# Nanobody substitutions against a bacterial superfamily II DNA or RNA helicase

Helicase target: MPNDKAFGNVIYSYSRAEAIADGVLVDVTEQAKATGFKLPTVVTDNLYHHYIEPPAGLAGEGQSVTGRLHDLLTLALFAAKRAVNSDRVYFKVAFLMTPGHTETVEVIAHIGPGDSAEPVLTIMLPEDD

Starting nanobody, numbered sequentially along the chain: QVQLVESGGSLVQPGGSLRLSCAASGRTTNVFIMGWFRQAPGKEREFVAAINLVRGTTNYADSAKGRFTLSRDNTKNTVYLQMNSLKPDDTAVYYCAAERMSLANVPEGGKSYWGQGTQVTVSS

A model of the two together, with the target as the first chain:
């Protein structure tokens, strides 16, 4: 029974640039700079479209992509400042999902190598990991 | 986390056709590649075909080109290997494989999952 990597580097690999082009990762580097992150930064598609884009029914509740993304990135920065000797930090973000109802979501920020081995930041849900 | 179930293997005469199926279940979010390997008795496992589930692009081993076609259903949870013009050399256990990738680990690669295999025998 085969028990090792199936496809490896020999047949196919999937780059971070390809993931961004496909929309699997959403590039938020410019927004991250505004909150103090100096690294190339992405948010996963699942996190972005489920939580950063305001759900329907929040008209008039002051919700925007810009505001929700800023909240996420600000909390990620605070969490990262407290972490030592780790490439992963876990933190919680509360998002308004319907009028009067927030959902508290566990989020992961990960620092790792990009396509050229440069440090990059990926912000994701636990299911993306 | 990902379970793969193959079906469709059987005994067939040379020149015949078979269609293998592989159904994925479990944590199939972020399965980016699915495909097929085969292993004949006394030989090393060899690559047959793979499909990128995001882009739909396929890759084939030289031994499969022109005879085998890899496709997927609309849900991306099932892939099919249509095998035509079968030869005795195609006799093997065929294994489905999938690669699931943590989005934190792009481009470092993912974790591989394997089915239990389905026997294809091409004999006159």
């Amino acid at each position: 029974m085969p028990n090792d990597k199936a496809f490896g580097n020999v047949i196919y690999s999937y780059s971070r640039a390809e993931a961004i082009a496909d929309g699997v990762l959403v590039d938020v580097t410019e927004q991250a700079k505004a909150t103090g992150f100096k690294l190339p930064t992405v948010v996963t598609d699942n996190l972005y479209h489920h939580y950063i884009e305001p759900p329907a029914g929040l008209a008039g509740e002051g919700q925007s992509v810009t505001g929700r993304l800023h909240d996420l990135l600000t909390l990620a920065l605070f969490a990262a400042k407290r972490a030592v000797n780790s490439d992963r930090v876990y933190f919680k973000v509360a998002f308004l999902m319907t009028p009067g109802h927030t959902e508290t979501v566990e989020v992961i920020a990960h620092i790792g190598p990009g396509d050229s081995a440069e440090p990059v930041l990926t912000i994701m849900l636990p299911e993306d990991d | 986390q990902v379970q793969l179930v193959e079906s469709g293997g059987s005994l067939v005469q040379p020149g015949g056709s078979l269609r293998l199926s592989c159904a994925a279940s479990g944590r199939t979010t972020n399965v980016f590649i699915m495909g097929w390997f085969r292993q004949a008795p006394g030989k090393e496992r060899e690559f047959v075909a793979a499909i990128n589930l995001v882009r739909g692009t396929t890759n084939y081993a030289d031994s499969a080109k022109g005879r085998f076609t890899l496709s997927r259903d609309n849900t991306k949870n099932t892939v099919y290997l249509q095998m035509n013009s079968l030869k005795p050399d195609d006799t093997a256990v065929y294994y489905c494989a999938a690669e699931r990738m943590s989005l934190a680990n792009v481009p470092e690669g993912g974790k591989s999952y394997w089915g239990q295999g389905t026997q294809v025998t091409v004999s006159s």

All structures and binding effects described here are computed, not measured.

## Trial 1

In the p.Val106Ile variant, predicted binding is about as strong as in the starting design. Val106, in the binder's CDR3, rests against target Ser15 and Arg16. The larger isoleucine keeps both and reaches Tyr14, without evident benefit, so valine stays.

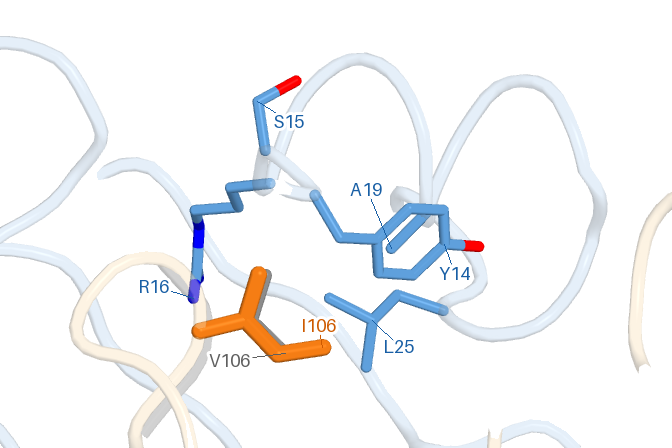
p.Val106Ile near target Tyr14, Ser15 and Arg16, with the old side chain gray, the new one orange and target residues blue. Dashes in these pictures mark polar contacts in a single prediction; the text follows the consensus of the predictions, so the two can differ.

## Trial 2

When p.Arg27Tyr, p.Asn52Asp, p.Ala104Pro and p.Val106Gly are introduced together, predicted binding weakens. The variant has no reliable pose, so only the old contacts offer clues. Binder Arg27 hydrogen-bonds to the backbone of target Asp129, and binder Asn52 to target Tyr12. Either bond could be lost, while proline and glycine might reshape CDR3. The set is dropped.

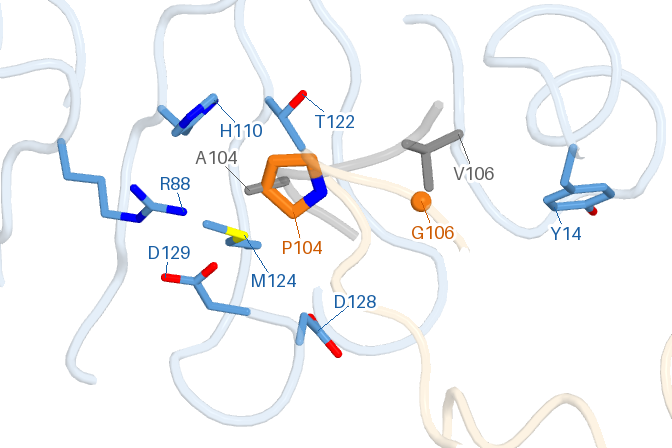
p.Ala104Pro and p.Val106Gly near target Tyr14, His110 and Met124.

## Trial 3

Once p.Arg27Leu, p.Thr29Leu, p.Arg55His and p.Arg100Lys are in the sequence, affinity is expected to be lower. Arg55 in CDR2 forms salt bridges with target Glu18 and Asp22, which a shorter, mostly neutral histidine would struggle to keep. The other two arginines bond to the target backbone. With the new pose uncertain, the cause remains open, and none of the substitutions is kept.

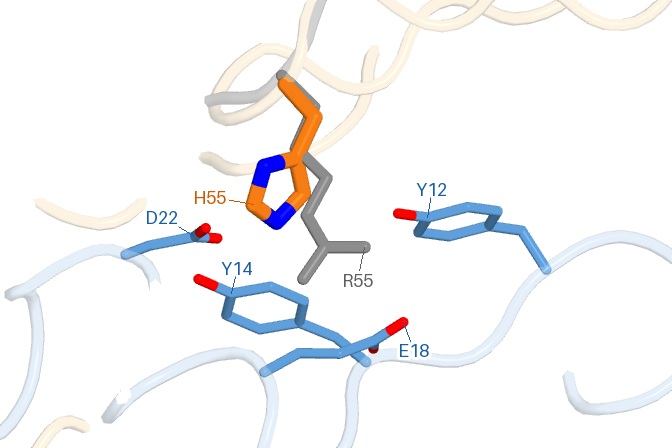
p.Arg55His near target Glu18 and Asp22, with the variant laid onto the earlier design's pose.

## Trial 4

With p.Pro107Asn, the binder is predicted to bind about as strongly as before. The CDR3 proline touches target Ser15 and Gly114, whereas asparagine hydrogen-bonds to the Gly114 backbone. Elsewhere, contacts form with target Ile11 and Thr122, but binder Leu103 loses target Leu25. These shifts may cancel, and proline stays.

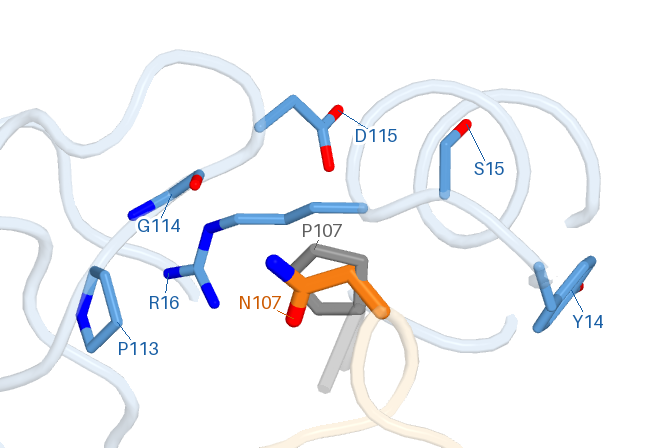
p.Pro107Asn near target Ser15 and Gly114.

## Trial 5

p.Ser112Asn probably leaves the binder holding the target just as tightly, by prediction. Ser112 in CDR3 lies against target Lys5 and Ala6, bonding to the Ala6 backbone. Asparagine bonds to the Asp4 backbone instead, and binder Arg100 loses its bond to target Glu127. Serine is retained.

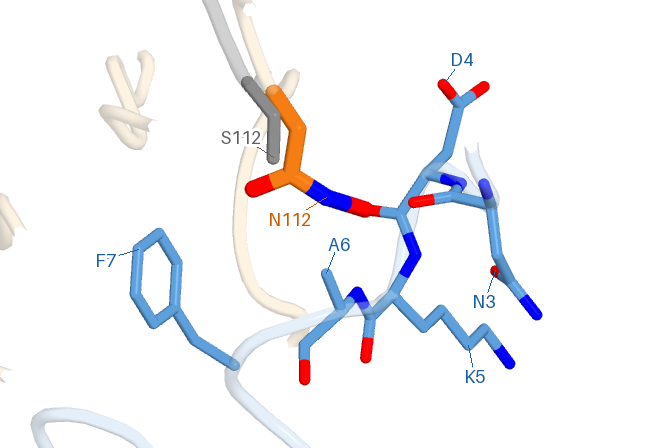
p.Ser112Asn beside target Asp4, Lys5 and Ala6.

## Trial 6

In the p.Ile33His variant, modelled binding matches that of the best design so far. Ile33 in CDR1 touches target Phe7, and histidine touches both Phe7 and Ile11. Its polarity may offset the extra contact with these hydrophobic residues. Isoleucine stays.

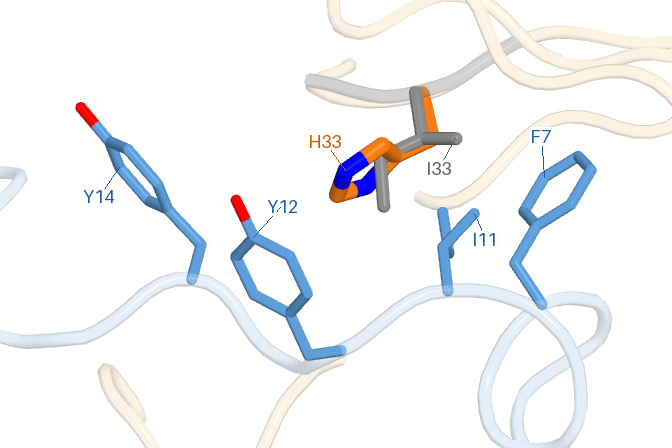
p.Ile33His near target Phe7 and Ile11.

## Trial 7

When p.Gly35Thr, p.Ala98Leu, p.Ser102Arg and p.Pro107Gly are introduced, computed binding weakens. Binder Gly35 and Ala98 only graze target Phe7, and bulkier residues may not fit there. Arginine could in principle pair with target Asp129, but it replaces a small serine already hydrogen-bonded to it. No dependable pose tests these ideas, and the set is discarded.

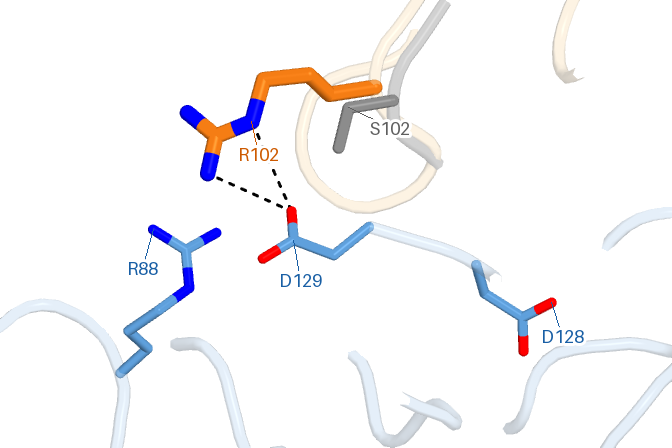
p.Ser102Arg near target Arg88, Asp128 and Asp129.

## Trial 8

Once p.Ile33Ala, p.Gly35Met, p.Ala50Phe and p.Ala104Phe are in place, predicted affinity is lower. The first three remodel the binder's surface around target Phe7, and the fourth puts a large ring where alanine meets target His110 and Met124. Crowding is plausible, though the placement is too uncertain to show it. None carries forward.

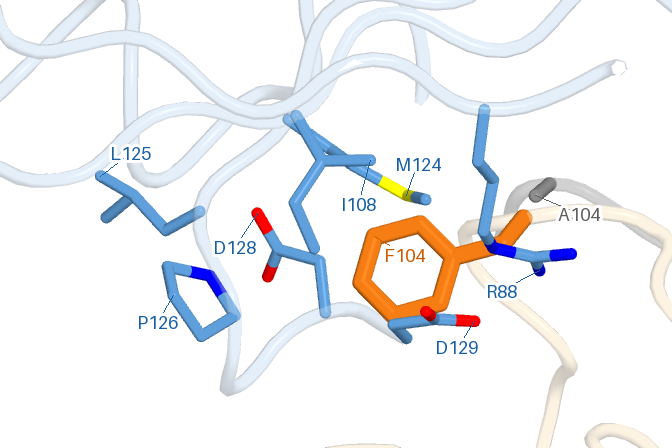
p.Ala104Phe near target Arg88 and Met124, with the variant laid onto the earlier design's pose.

## Trial 9

Given p.Asn30Gln, p.Ile33Ala, p.Arg100Trp and p.Leu103Asn, the binder is expected to bind much less strongly. Leu103 in CDR3 nestles among target Val24, Leu25 and Thr44, and makes a backbone hydrogen bond with Asp128. Polar asparagine seems ill suited to that largely nonpolar patch, but without a trustworthy pose the other substitutions remain suspects. All are dropped.

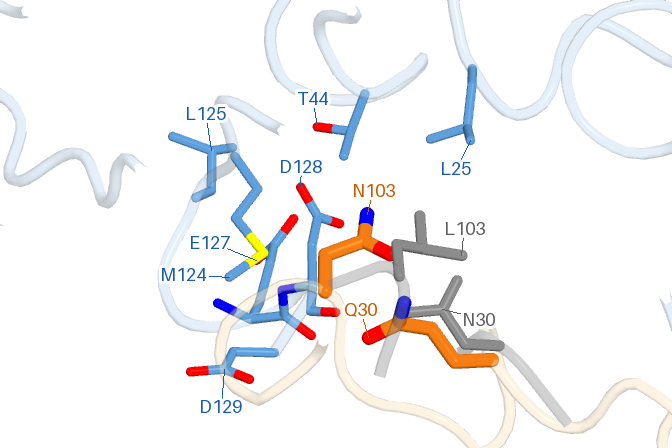
p.Leu103Asn and p.Asn30Gln near target Leu25, Thr44 and Asp128, with the variant laid onto the earlier design's pose.

## Trial 10

Together, p.Asn30Arg, p.Glu99Arg, p.Ser102Gly and p.Leu103Phe probably leave a looser predicted hold on the target. Glycine lacks the hydroxyl that binder Ser102 offers target Asp129, phenylalanine may be too bulky for the leucine's site, and position 99 reverses charge beside target Phe7. The new contacts are unresolved, and the variant is set aside.

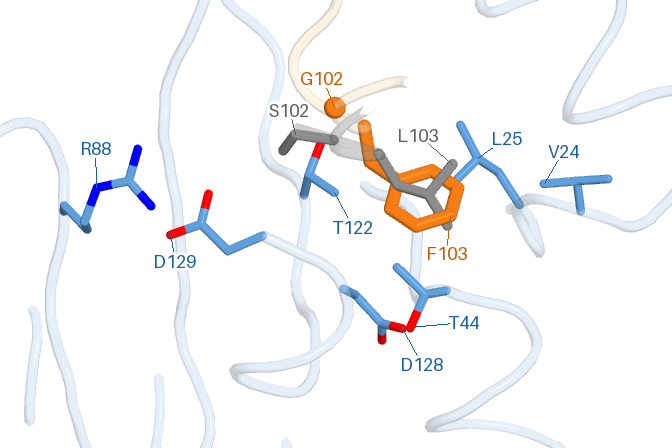
p.Leu103Phe and p.Ser102Gly near target Val24, Leu25 and Asp129.

## Trial 11

In the p.Ser112Pro variant, predicted binding is about as strong as in the best design so far. Proline still touches target Ala6 but gives up serine's hydrogen bond and its Lys5 contact. As in trial 5, that bond looks dispensable. Serine stays.

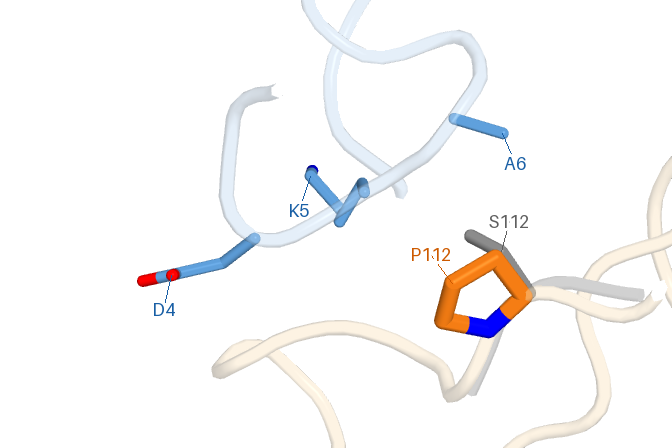
p.Ser112Pro beside target Lys5 and Ala6.

## Trial 12

When p.Phe32Tyr, p.Ile33Phe, p.Pro107Phe and p.Ser112Asn are introduced, modelled binding weakens. The last is neutral alone, which casts suspicion on the added bulk facing target Val24, Phe7 and Gly114, respectively. The pose is too doubtful to separate them, and the set is not kept.

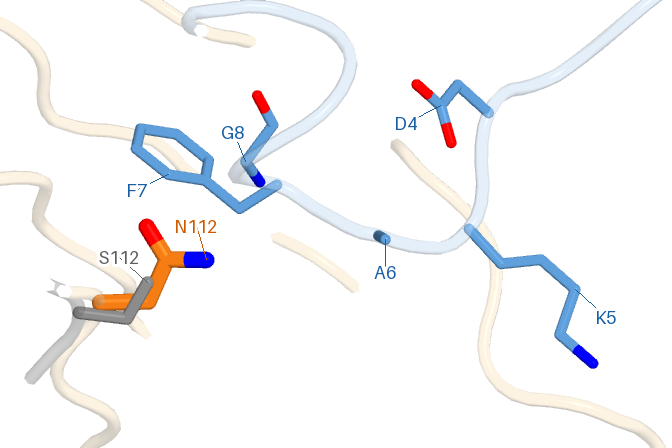
p.Ser112Asn near target Asp4, Lys5 and Ala6.

## Trial 13

Once p.Asn30Asp, p.Asn59Met, p.Leu103Ile and p.Glu108Ser are in the sequence, affinity is predicted to be much lower. Binder position 30 gains a negative charge near target Glu127 and Asp128, inviting repulsion. Isoleucine branches closer to the backbone than leucine and may fit poorly against target Val24 and Leu25. Both are conjectures, since no reliable complex emerges. All are discarded.

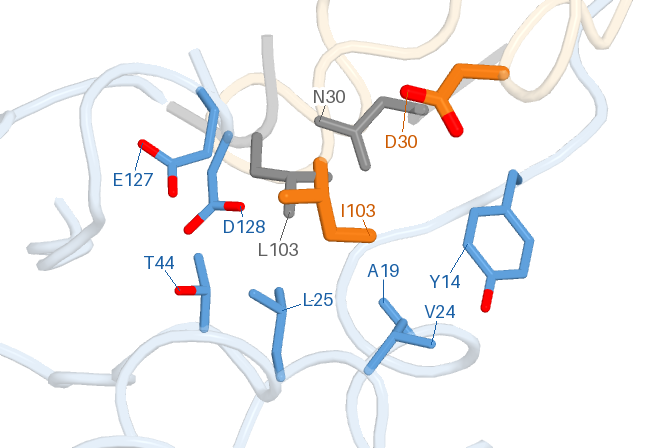
p.Leu103Ile and p.Asn30Asp near target Val24, Leu25, Glu127 and Asp128.

## Trial 14

With p.Thr29Ile, p.Phe32Leu, p.Asn52Phe and p.Ala104Ser, the binder is predicted to bind much more strongly. In CDR1, Ile29 reaches target Asn46 where threonine had no steady partner, and Leu32 meets target Tyr14 where phenylalanine met Val24. In CDR2, Phe52 trades a hydrogen bond with target Tyr12 for nonpolar contact with Ile11 and Tyr14.

In CDR3, Ser104 keeps alanine's contacts with target His110 and Met124, adding hydrogen bonds to Arg88 and Asp129 and, through its own backbone, to His110. Binder Asn30 also gains a bond to target Asp128, while binder Phe47 loses target Phe7. Better hydrophobic coverage and a well-placed hydroxyl could both contribute, but no substitution can be credited alone. All four carry forward in the best design so far.

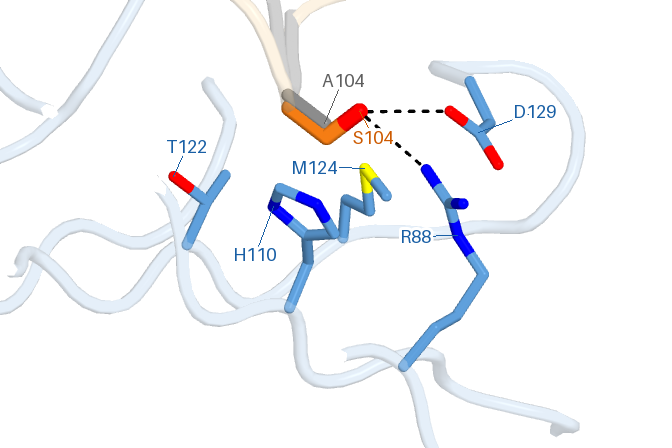
p.Ala104Ser among target Arg88, His110, Met124 and Asp129.

## Trial 15

Combined, p.Arg100Thr, p.Leu103Lys, p.Ser104Pro and p.Val106Ile probably leave the binder far less tightly bound, according to the prediction. Lysine brings charge to the patch at target Val24 and Leu25, proline removes the hydroxyl available to target Arg88 and Asp129, and threonine may not reach the Glu127 backbone. No credible pose distinguishes these possibilities, and the set is dropped.

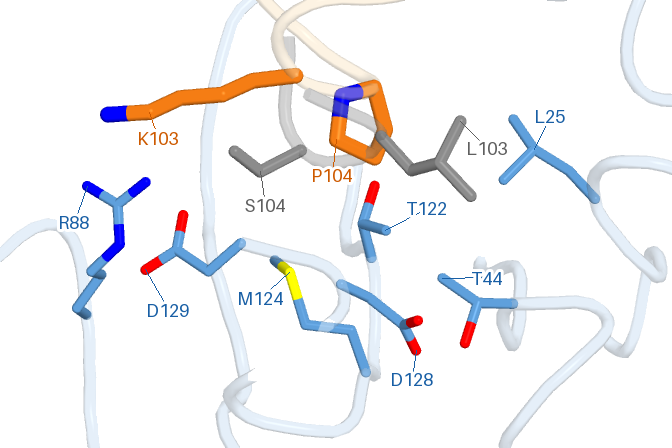
p.Ser104Pro and p.Leu103Lys near target Leu25, Arg88 and Asp129.

## Trial 16

In the variant with p.Leu32Phe, p.Phe52Asn, p.Ser104Ala and p.Pro107Asn, computed binding is much weaker than in the best design so far. Binder Phe32 still touches target Tyr14, but Asn52 only brushes it, and Ala104 loses serine's hydrogen bonds. Binder Asn107 again bonds to the target's Gly114 backbone.

Since p.Pro107Asn is neutral in the starting design, the three reversions are the likelier cause. Binder Ile29 remains, so it seems insufficient to explain trial 14. The variant is discarded.

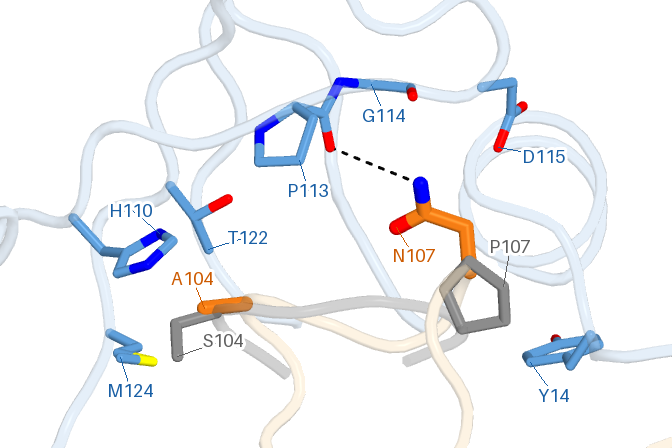
p.Ser104Ala and p.Pro107Asn near target His110, Gly114 and Met124.

## Trial 17

When p.Leu32Met is introduced into the best design so far, predicted binding weakens. Leucine rests against target Tyr14, whereas methionine touches Val24 instead, and target Ile11 swaps binder Phe47 for Ile33. Both side chains are hydrophobic, so shape probably matters, with branched leucine suiting the tyrosine better than flexible methionine. Leucine stays.

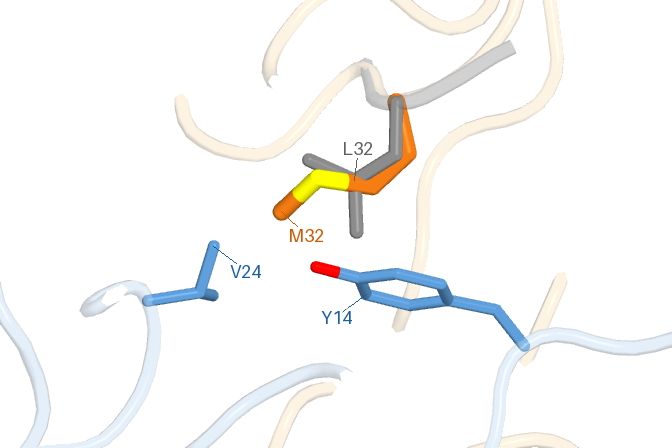
p.Leu32Met near target Tyr14 and Val24.

## Trial 18

Once p.Met101Phe is in the sequence, affinity is expected to be higher. This CDR3 methionine only skims target Asp128, while phenylalanine lies against target Tyr14, plausibly extending its hydrophobic cover. Binder Phe47 regains target Phe7, and binder Glu99 bonds to the Phe7 backbone, although Ser104 loses its backbone bond to target His110. The substitution is kept.

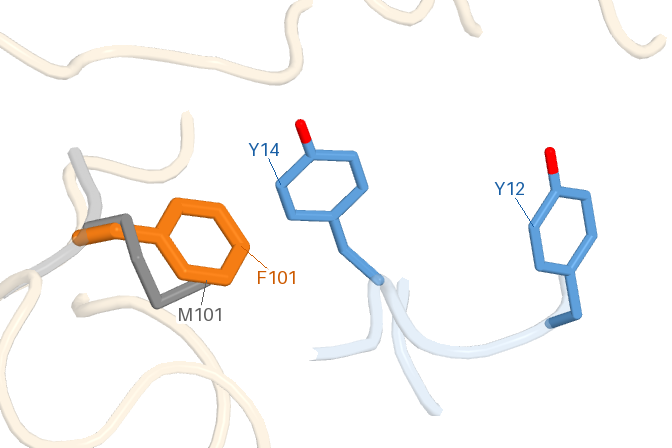
p.Met101Phe near target Tyr12 and Tyr14.

## What the predictions favor

The best design overall combines p.Thr29Ile, p.Phe32Leu, p.Asn52Phe, p.Met101Phe and p.Ala104Ser. It has a confidently modelled interface and is predicted to bind much more strongly than the start.

Final sequence: QVQLVESGGSLVQPGGSLRLSCAASGRTINVLIMGWFRQAPGKEREFVAAIFLVRGTTNYADSAKGRFTLSRDNTKNTVYLQMNSLKPDDTAVYYCAAERFSLSNVPEGGKSYWGQGTQVTVSS

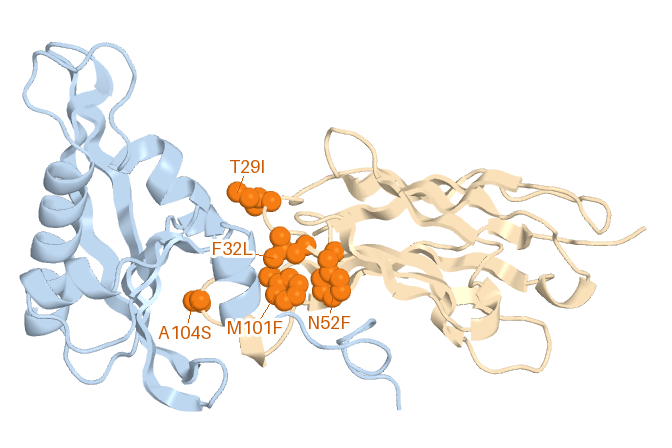
The final complex, with the target pale blue, the binder pale orange and side chains that differ from the start as orange spheres.

The predictions favor hydrophobic cover around target Tyr14, supplied by binder Leu32, Phe52 and Phe101. Single substitutions support leucine over methionine at 32 and phenylalanine over methionine at 101. Target Phe7 sits against binder Ile33, Phe37, Phe47, Ala50 and Ala97. Binder Leu103 fills the patch at target Val24, Leu25 and Thr44, and every variant replacing it fares worse, though always with other substitutions present.

At the polar sites, the models favor binder Arg55 opposite target Glu18 and Asp22, small hydroxyl side chains at 102 and 104 near target Asp129, and binder Arg27 and Arg100 bonding to the target's C-terminal backbone.

Binder positions 33, 106, 107 and 112 tolerate the single substitutions tried, without predicted gain. On the weaker evidence of combined substitutions, the predictions argue against crowding target Phe7, replacing binder Leu103, putting proline or a large ring at 104, or adding negative charge beside the target's acidic tail.